Researcher: The target is a SnoaL-like domain-containing protein from Actinomycetes, possibly just one domain of it, and the design is a 65-residue minibinder.

Target sequence: MDSAKITQLVHHRAAAVSAKDAAAIVASNGPTIVEYNLAPPLRQPSAGRDPVPLEKWLATFEGPMSMQVTDLEVTVDGEVAFTTSLNCLTATPAGSTESFSLWFRATLGLRKTSGEWQVVHSHESVPFDMDGTFQASINLHP

Starting binder: SMSQRLLIFIFFLLYYYFFYIADDDDDDDETEEFIDSTESYLSTDGGFSDEEVELFRKHMEDVLN

Modelled complex:
């Protein structure tokens, strides 16, 4: 029951990214959220459920956007849960016919508040190359 | 044509810009300084080719201005 609801939440968020629907993406956030994103800074300042910065950002892309969620595992204990997955983001900047794909690891932390599961933590990462350069490993594939 | 590396950079740079830099009372000088400083980094320390740096500048001006 809870595991299935959380699975649905995760896929709904990914579908909202693909639809470029900022309000739908943030709708499952708690009133605050701790975000460790792929880009600086070390911790994202929380916008909570305010969709406006995300709306502005999504407007800079055109053409297909997708967030693919694979290898999803859900762990639930009482009113706390976390998920792990390997996600692929595909996007095309506005004014370009060229797209990129990026695989990364994703972890969500969730709390059940007033009967509803809410995302209170998001952590995204890629490894770095072990070839002496220590550059982000942007070409990995599951 | 933009490399995958440049496309990913622009994608996340714009995320940082809209969550950290931009607000409703930004002026054009602050946006231009952001673009200028990032371009300088790309051409010196970022390891991007001259062609990639020019594509970056054009894209950012189209998107942010």
């Amino acid at each position: 029951m809870d595991s299935a609801k959380i699975t649905q939440l995760v896929h709904h968020r990914a579908a909202a990214v693909s639809a470029k629907d900022a309000a739908a993406i943030v709708a499952s956030n708690g009133p605050t959220i701790v975000e460790y994103n792929l880009a600086p800074p070390l911790r994202q300042p929380s916008a909570g459920r305010d969709p406006v910065p995300l709306e502005k950002w999504l407007a800079t892309f055109e053409g297909p956007m997708s967030m693919q969620v694979t290898d999803l595992e859900v762990t639930v204990d009482g009113e706390v849960a976390f998920t792990t997955s390997l996600n692929c983001l595909t996007a095309t900047p506005a004014g370009s016919t060229e797209s990129f794909s990026l695989w990364f690891r994703a972890t969500l932390g969730l709390r059940k508040t007033s009967g509803e599961w809410q995302v209170v933590h998001s952590h995204e990462s890629v490894p770095f190359d072990m070839d002496g350069t220590f550059q982000a490993s942007i070409n990995l594939h599951p | 044509s933009m490399s995958q590396r440049l496309l990913i950079f622009i994608f996340f740079l714009l995320y940082y810009y809209f969550f950290y830099i931009a607000d409703d009372d930004d002026d054009d000088d602050e946006t231009e300084e952001f673009i200028d400083s990032t371009e300088s980094y790309l051409s010196t320390d970022g390891g991007f080719s001259d062609e990639e740096v020019e594509l970056f500048r054009k894209h950012m001006e189209d998107v942010l201005n």

What is the site like?

Modeller: The binder's first helix lies across the target's Trp57, Phe61, Leu89, Phe100 and Leu102, with target loops around Asn37 to Pro45 and Pro93 to Ser99 nearby. Its third helix reaches the target's Thr60, Pro93 and Ala94. All structures and binding effects here are computed, not measured in a laboratory.

Researcher: What does S1G do to the binder?

Modeller: Predicted affinity is essentially unchanged. Gly1, like Ser1, only grazes the target's Glu98, so the starting design remains the baseline.

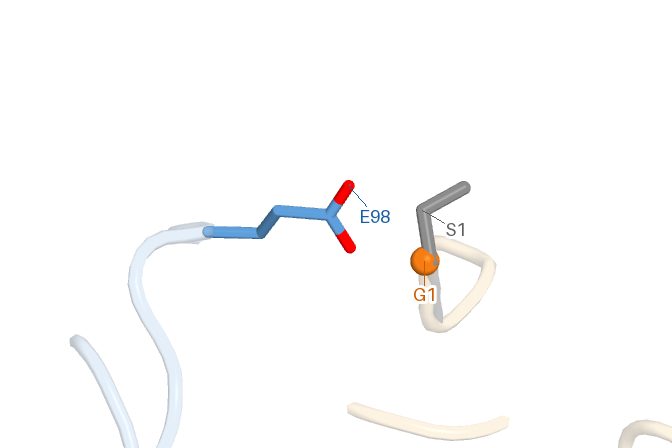
S1G beside the target's Glu98, with the old side chain gray, the new one orange and target residues blue. Here and below, any dashes link polar atoms that lie close in one sampled model; the text goes by what most predictions agree on, which may be fewer bonds.

Researcher: And S1A?

Modeller: It is also expected to leave affinity about the same. Ala1 makes the same glancing contact, which suggests the serine hydroxyl contributes little.

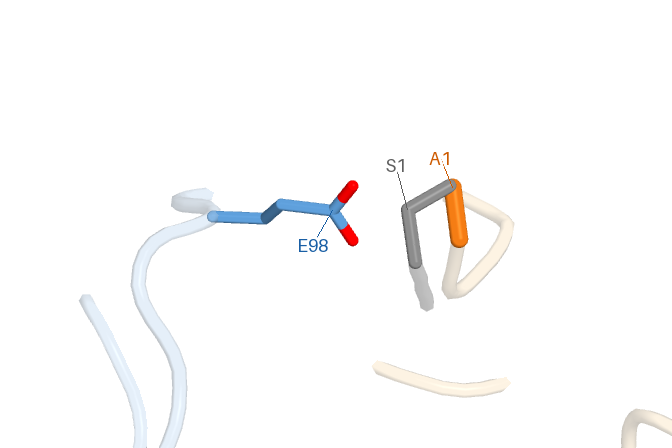
S1A near the target's Glu98.

Researcher: What about I8L/F18D?

Modeller: This candidate is predicted to impair binding. In the baseline, Ile8 rests against the target's Phe100 and Ile138, and Phe18 against its Lys56, Trp57 and Thr60. The new placement is too uncertain to read contacts from. Reshaping one hydrophobic side chain or replacing the other with a charge could each be responsible.

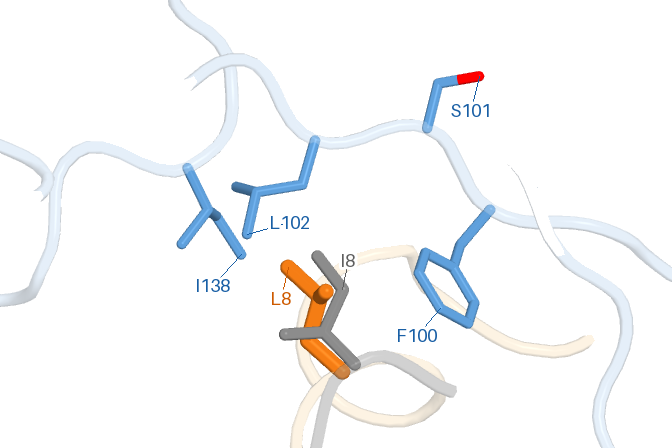
I8L with the target's Phe100, Leu102 and Ile138.

Researcher: How does L7V fare?

Modeller: Predicted affinity holds about level. The shorter Val7 keeps the target's Pro93 and Phe100 but gives up Glu98, while the binder's Phe11 gains the target's Met65. Leu7 stays.

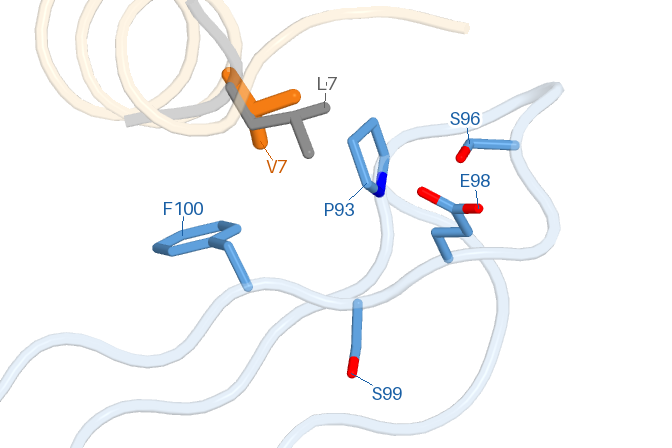
L7V among the target's Pro93, Glu98 and Phe100.

Researcher: And I8N/F11M?

Modeller: Predicted affinity is much lower, and no reliable binding arrangement emerges. Asn8 puts a polar amide where isoleucine meets hydrophobic surface. Met11 replaces a ring that touches the target's Trp57, Phe61, Leu89, Ala91 and Phe100. This pair alone cannot separate their effects.

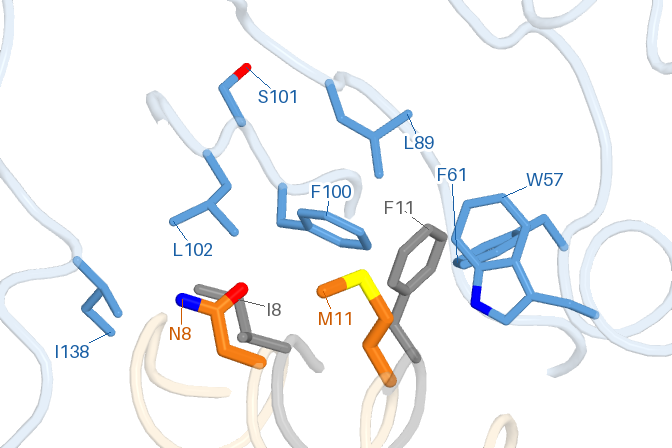
I8N/F11M with the target's Trp57, Phe61, Phe100 and Ile138.

Researcher: What happens with M2K?

Modeller: Binding is predicted to stay much the same. Met2 has a backbone hydrogen bond to the target's Glu98, whereas Lys2 finds no lasting partner. The binder's Leu14 also loses the target's Thr60, and Asp24 its salt bridge to the target's Lys56, apparently at little cost. The baseline stands.

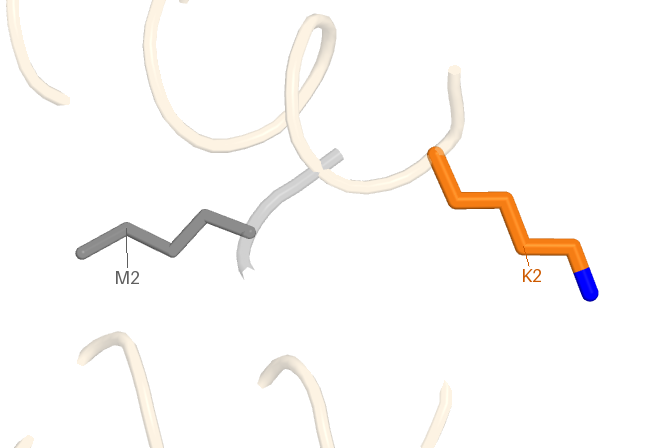
M2K, with the old binder laid onto the new pose and no target residue close enough to draw.

Researcher: What about F12L/Y15E?

Modeller: This candidate is predicted to boost binding and becomes the baseline. Leu12 keeps the target's Leu38 and Ala39 but lets go of Leu102. Glu15 retains tyrosine's hydrogen bond to the target's Asn37 and contact with Trp57, and adds Ala39.

Elsewhere, the binder's Gln4 gains a hydrogen bond to the target's Ser99 backbone and Phe19 reaches Trp57, while Phe11 loses Ala91 and Tyr16 loses Pro41. Two smaller side chains may let the helix settle better, but neither change can be credited alone.

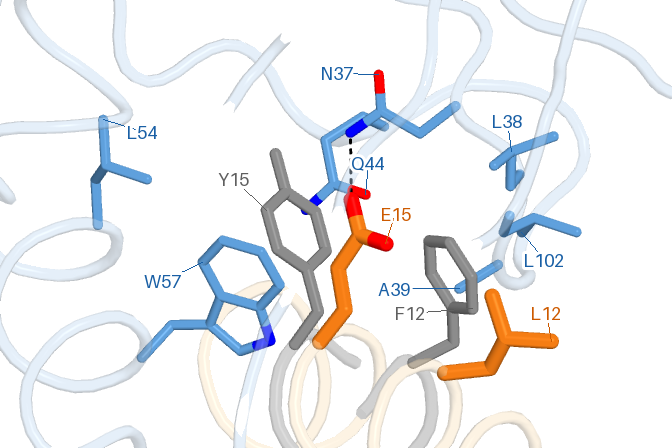
F12L/Y15E with the target's Asn37, Leu38, Ala39, Trp57 and Leu102.

Researcher: From there, what does E15S/F19H do?

Modeller: It is expected to reduce affinity, so the baseline holds. Ser15 still touches the target's Trp57 but loses Ala39 and the Asn37 hydrogen bond, probably because it is too short. His19 keeps the target's Gln44 and Pro53 but loses Leu54, Trp57 and the backbone hydrogen bond to Gln44. The binder's Asp24 salt bridge also goes. Either change could account for the decline.

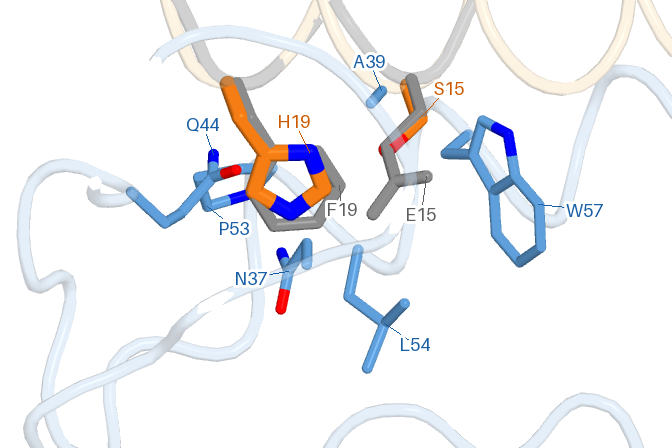
E15S/F19H with the target's Asn37, Gln44, Pro53, Leu54 and Trp57.

Researcher: What about H59F, on the third helix?

Modeller: Predicted affinity scarcely moves. Phe59 touches the target's Ala94 as well as the Pro93 that histidine reaches here, but the extra contact brings no clear gain. His59 stays.

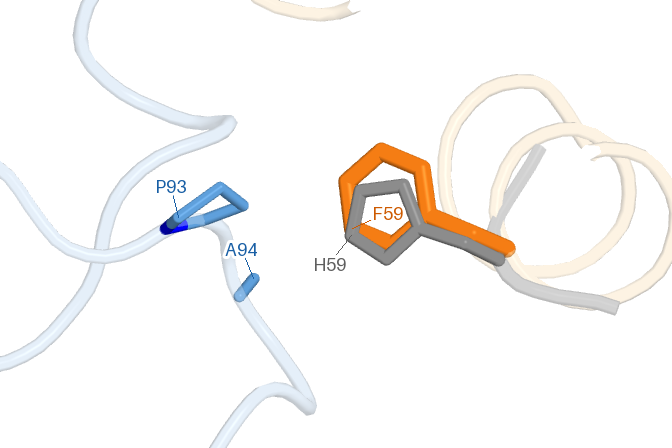
H59F beside the target's Pro93 and Ala94.

Researcher: And L7T?

Modeller: It is expected to make little difference to affinity and is not kept. Like valine, Thr7 holds the target's Pro93 and Phe100 and loses Glu98. The position seems to tolerate a smaller, even somewhat polar, side chain.

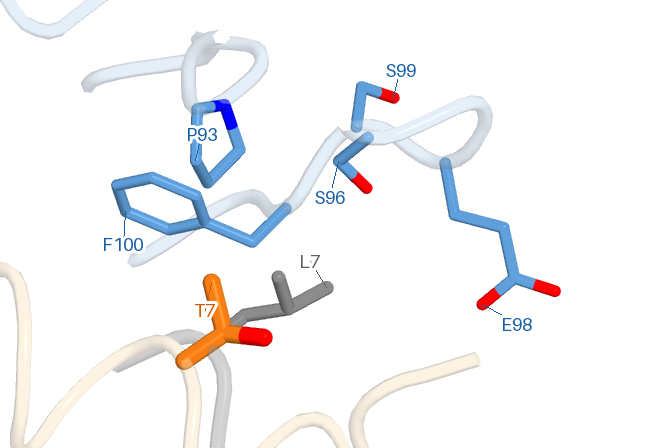
L7T with the target's Pro93, Glu98 and Phe100.

Researcher: What does F11M do by itself?

Modeller: Predicted affinity is higher, and Met11 joins the baseline. It keeps phenylalanine's backbone hydrogen bond to the target's Trp57 and its contacts with Trp57, Phe61, Leu89 and Phe100. The contacts therefore don't explain the gain, though a flexible hydrophobic chain may fit better than a rigid ring. This also points to Asn8 as the likelier problem in I8N/F11M, although that pair sits on an earlier baseline.

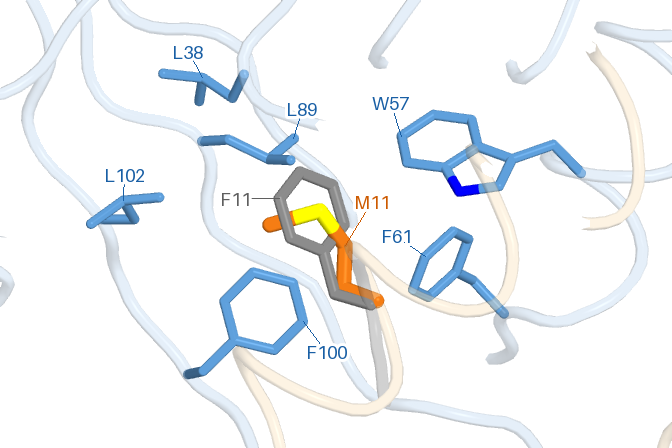
F11M among the target's Trp57, Phe61, Leu89 and Phe100.

Researcher: How about L12Q/F18W?

Modeller: The pair is predicted to diminish binding and is dropped. Gln12 gains a hydrogen bond to the target's Leu38 backbone but loses Ala39. Trp18 touches only the target's Lys56, giving up Trp57 and Thr60, and the binder's Met11 loses the target's Leu89. The new hydrogen bond apparently cannot offset the lost packing.

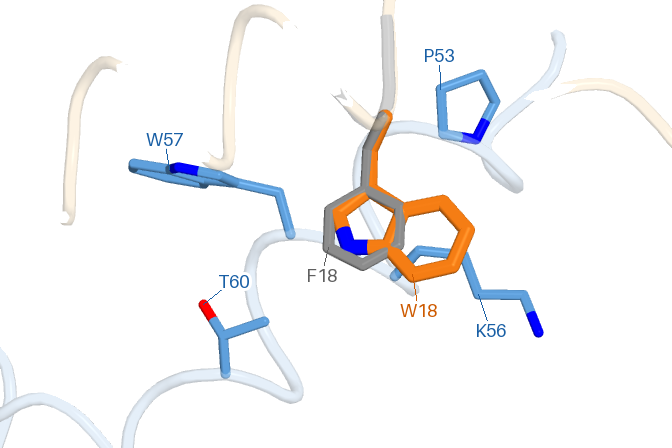
F18W with the target's Lys56, Trp57 and Thr60.

Researcher: And M11N/E15F?

Modeller: Predicted affinity is lower, leaving the baseline in place. Asn11 adds a hydrogen bond to the target's Trp57 but loses Leu89 and brings an amide into hydrophobic surroundings. Phe15 removes a negative charge near the target's Glu124, yet loses Ala39 and cannot hydrogen-bond to Asn37 through its ring. Both changes have plausible costs.

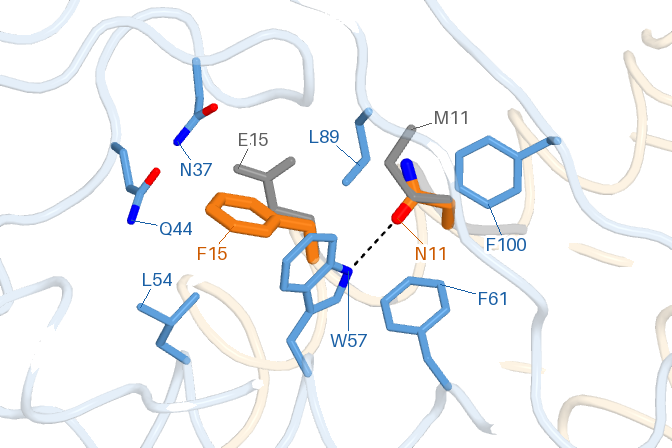
M11N/E15F with the target's Asn37, Trp57, Phe61 and Leu89.

Researcher: What does F19L do?

Modeller: Binding is predicted to be about the same. Leu19 keeps the target's Pro53 and the backbone hydrogen bond to Gln44, but no longer lies against Gln44, Leu54 or Trp57. The ring's wider reach seems dispensable, though Phe19 stays.

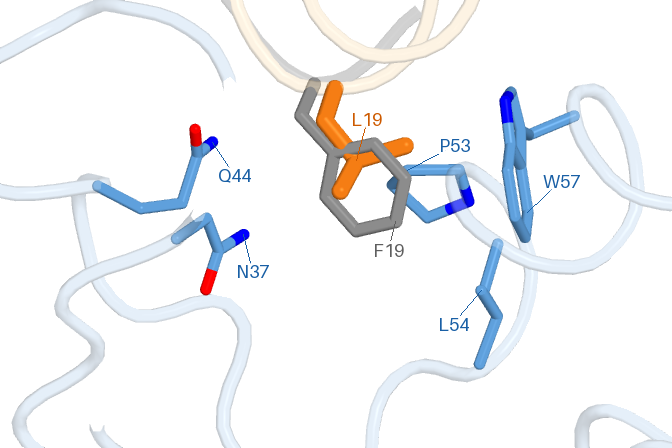
F19L with the target's Gln44, Pro53, Leu54 and Trp57.

Researcher: And M2Q/F18W?

Modeller: This candidate is expected to reduce affinity and is set aside. Met2 only brushes the target's Ser96 and Glu98, and Gln2 has no stable contact. Trp18 keeps the target's Lys56 and Trp57 but loses Thr60, while the binder's Ser3 gains a hydrogen bond to the target's Glu98. Since position 2 tolerates lysine and both Trp18 candidates lose Thr60, the bulkier ring is the likelier cause, though it is never tested alone.

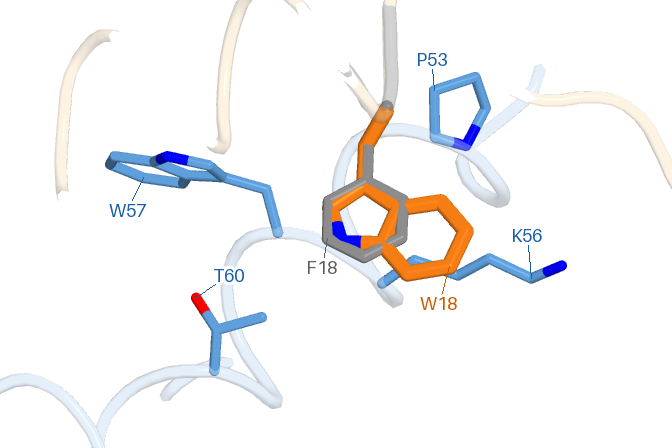
F18W beside the target's Lys56, Trp57 and Thr60.

Researcher: What about I8E/E15P?

Modeller: It is predicted to impair binding severely, with no dependable placement on the target. Glu8 would put a charge where Ile8 meets the target's Phe100, Leu102 and Ile138. Pro15 would lack glutamate's hydrogen bond to the target's Asn37 and could kink the helix. Either might suffice, and neither is kept.

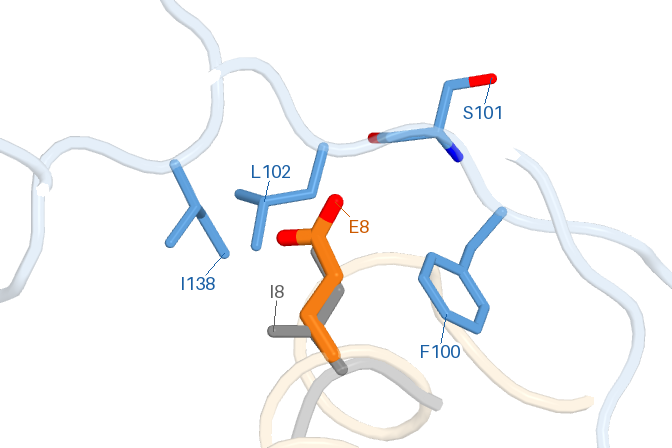
I8E with the target's Phe100, Leu102 and Ile138.

Researcher: How does S1R fare?

Modeller: Predicted affinity is effectively unchanged, so Ser1 stays. Arg1 turns a faint contact with the target's Glu98 into a salt bridge, but such a pair at a chain end may be worth little in competition with water.

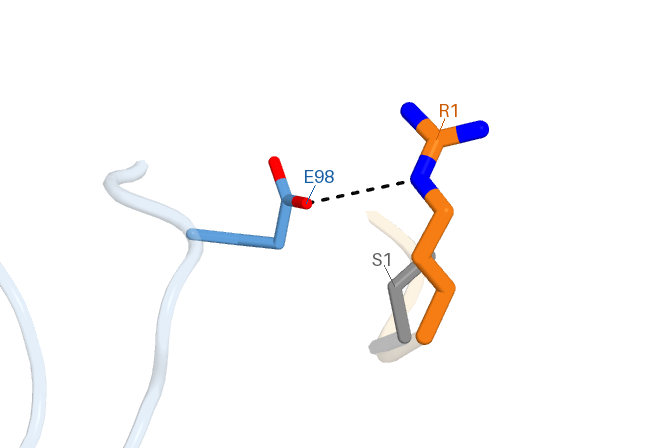
S1R beside the target's Glu98.

Researcher: And L7M?

Modeller: It is expected to enhance affinity and becomes the baseline. Met7 touches the same target residues as Leu7: Pro93, Glu98, Ser99 and Phe100. The binder's Met2 gains the target's Pro93 and His59 gains Ala94, while Gln4 loses a hydrogen bond to the Ser101 backbone, and Glu15 and Phe19 lose Trp57. These mixed shifts don't settle the reason, but the longer, unbranched chain may fit this surface better.

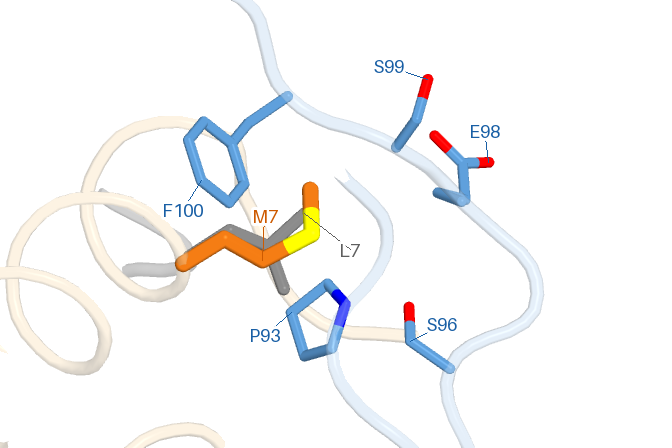
L7M among the target's Pro93, Glu98, Ser99 and Phe100.

Researcher: Which design is best overall?

Modeller: The one carrying L7M/F11M/F12L/Y15E. Its predicted affinity is far higher than the starting design's, and its interface is modelled with confidence.

Final binder: SMSQRLMIFIMLLLEYYFFYIADDDDDDDETEEFIDSTESYLSTDGGFSDEEVELFRKHMEDVLN

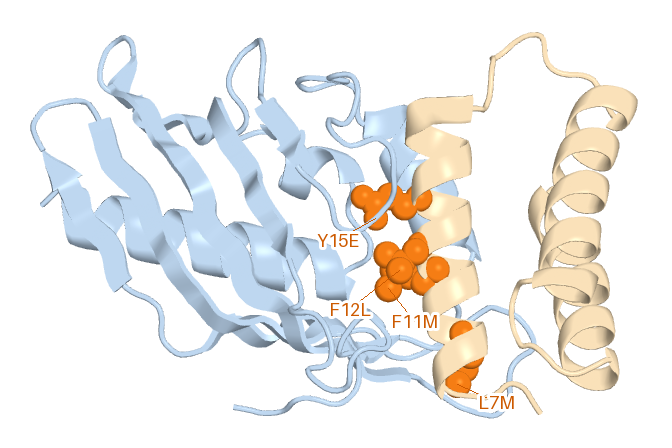
The whole final complex, with the target pale blue, the binder pale orange and side chains that differ from the start as orange spheres.

Researcher: So what does this target want from a binder?

Modeller: The predictions favor a helix with a fitted hydrophobic face. They prefer methionine at binder position 11, among the target's Trp57, Phe61, Leu89 and Phe100, and at position 7, against its Pro93 and Phe100. They support keeping Ile8 against the target's Phe100, Leu102 and Ile138, and Phe18 against its Lys56, Trp57 and Thr60, although changes to these two appear only in pairs.

Leu12 and Glu15 are favored together, with leucine on the target's Leu38 and Ala39 and glutamate hydrogen-bonding to its Asn37, despite the nearby Glu124. Position 19 accepts phenylalanine or leucine, and the changes at positions 1, 2 and 59 show no clear effect of their own.

With the same caution about paired changes, the predictions argue against polar or charged side chains at 8, 11 and 12, aspartate or tryptophan at 18, and residues at 15 that lose the Asn37 hydrogen bond, especially proline.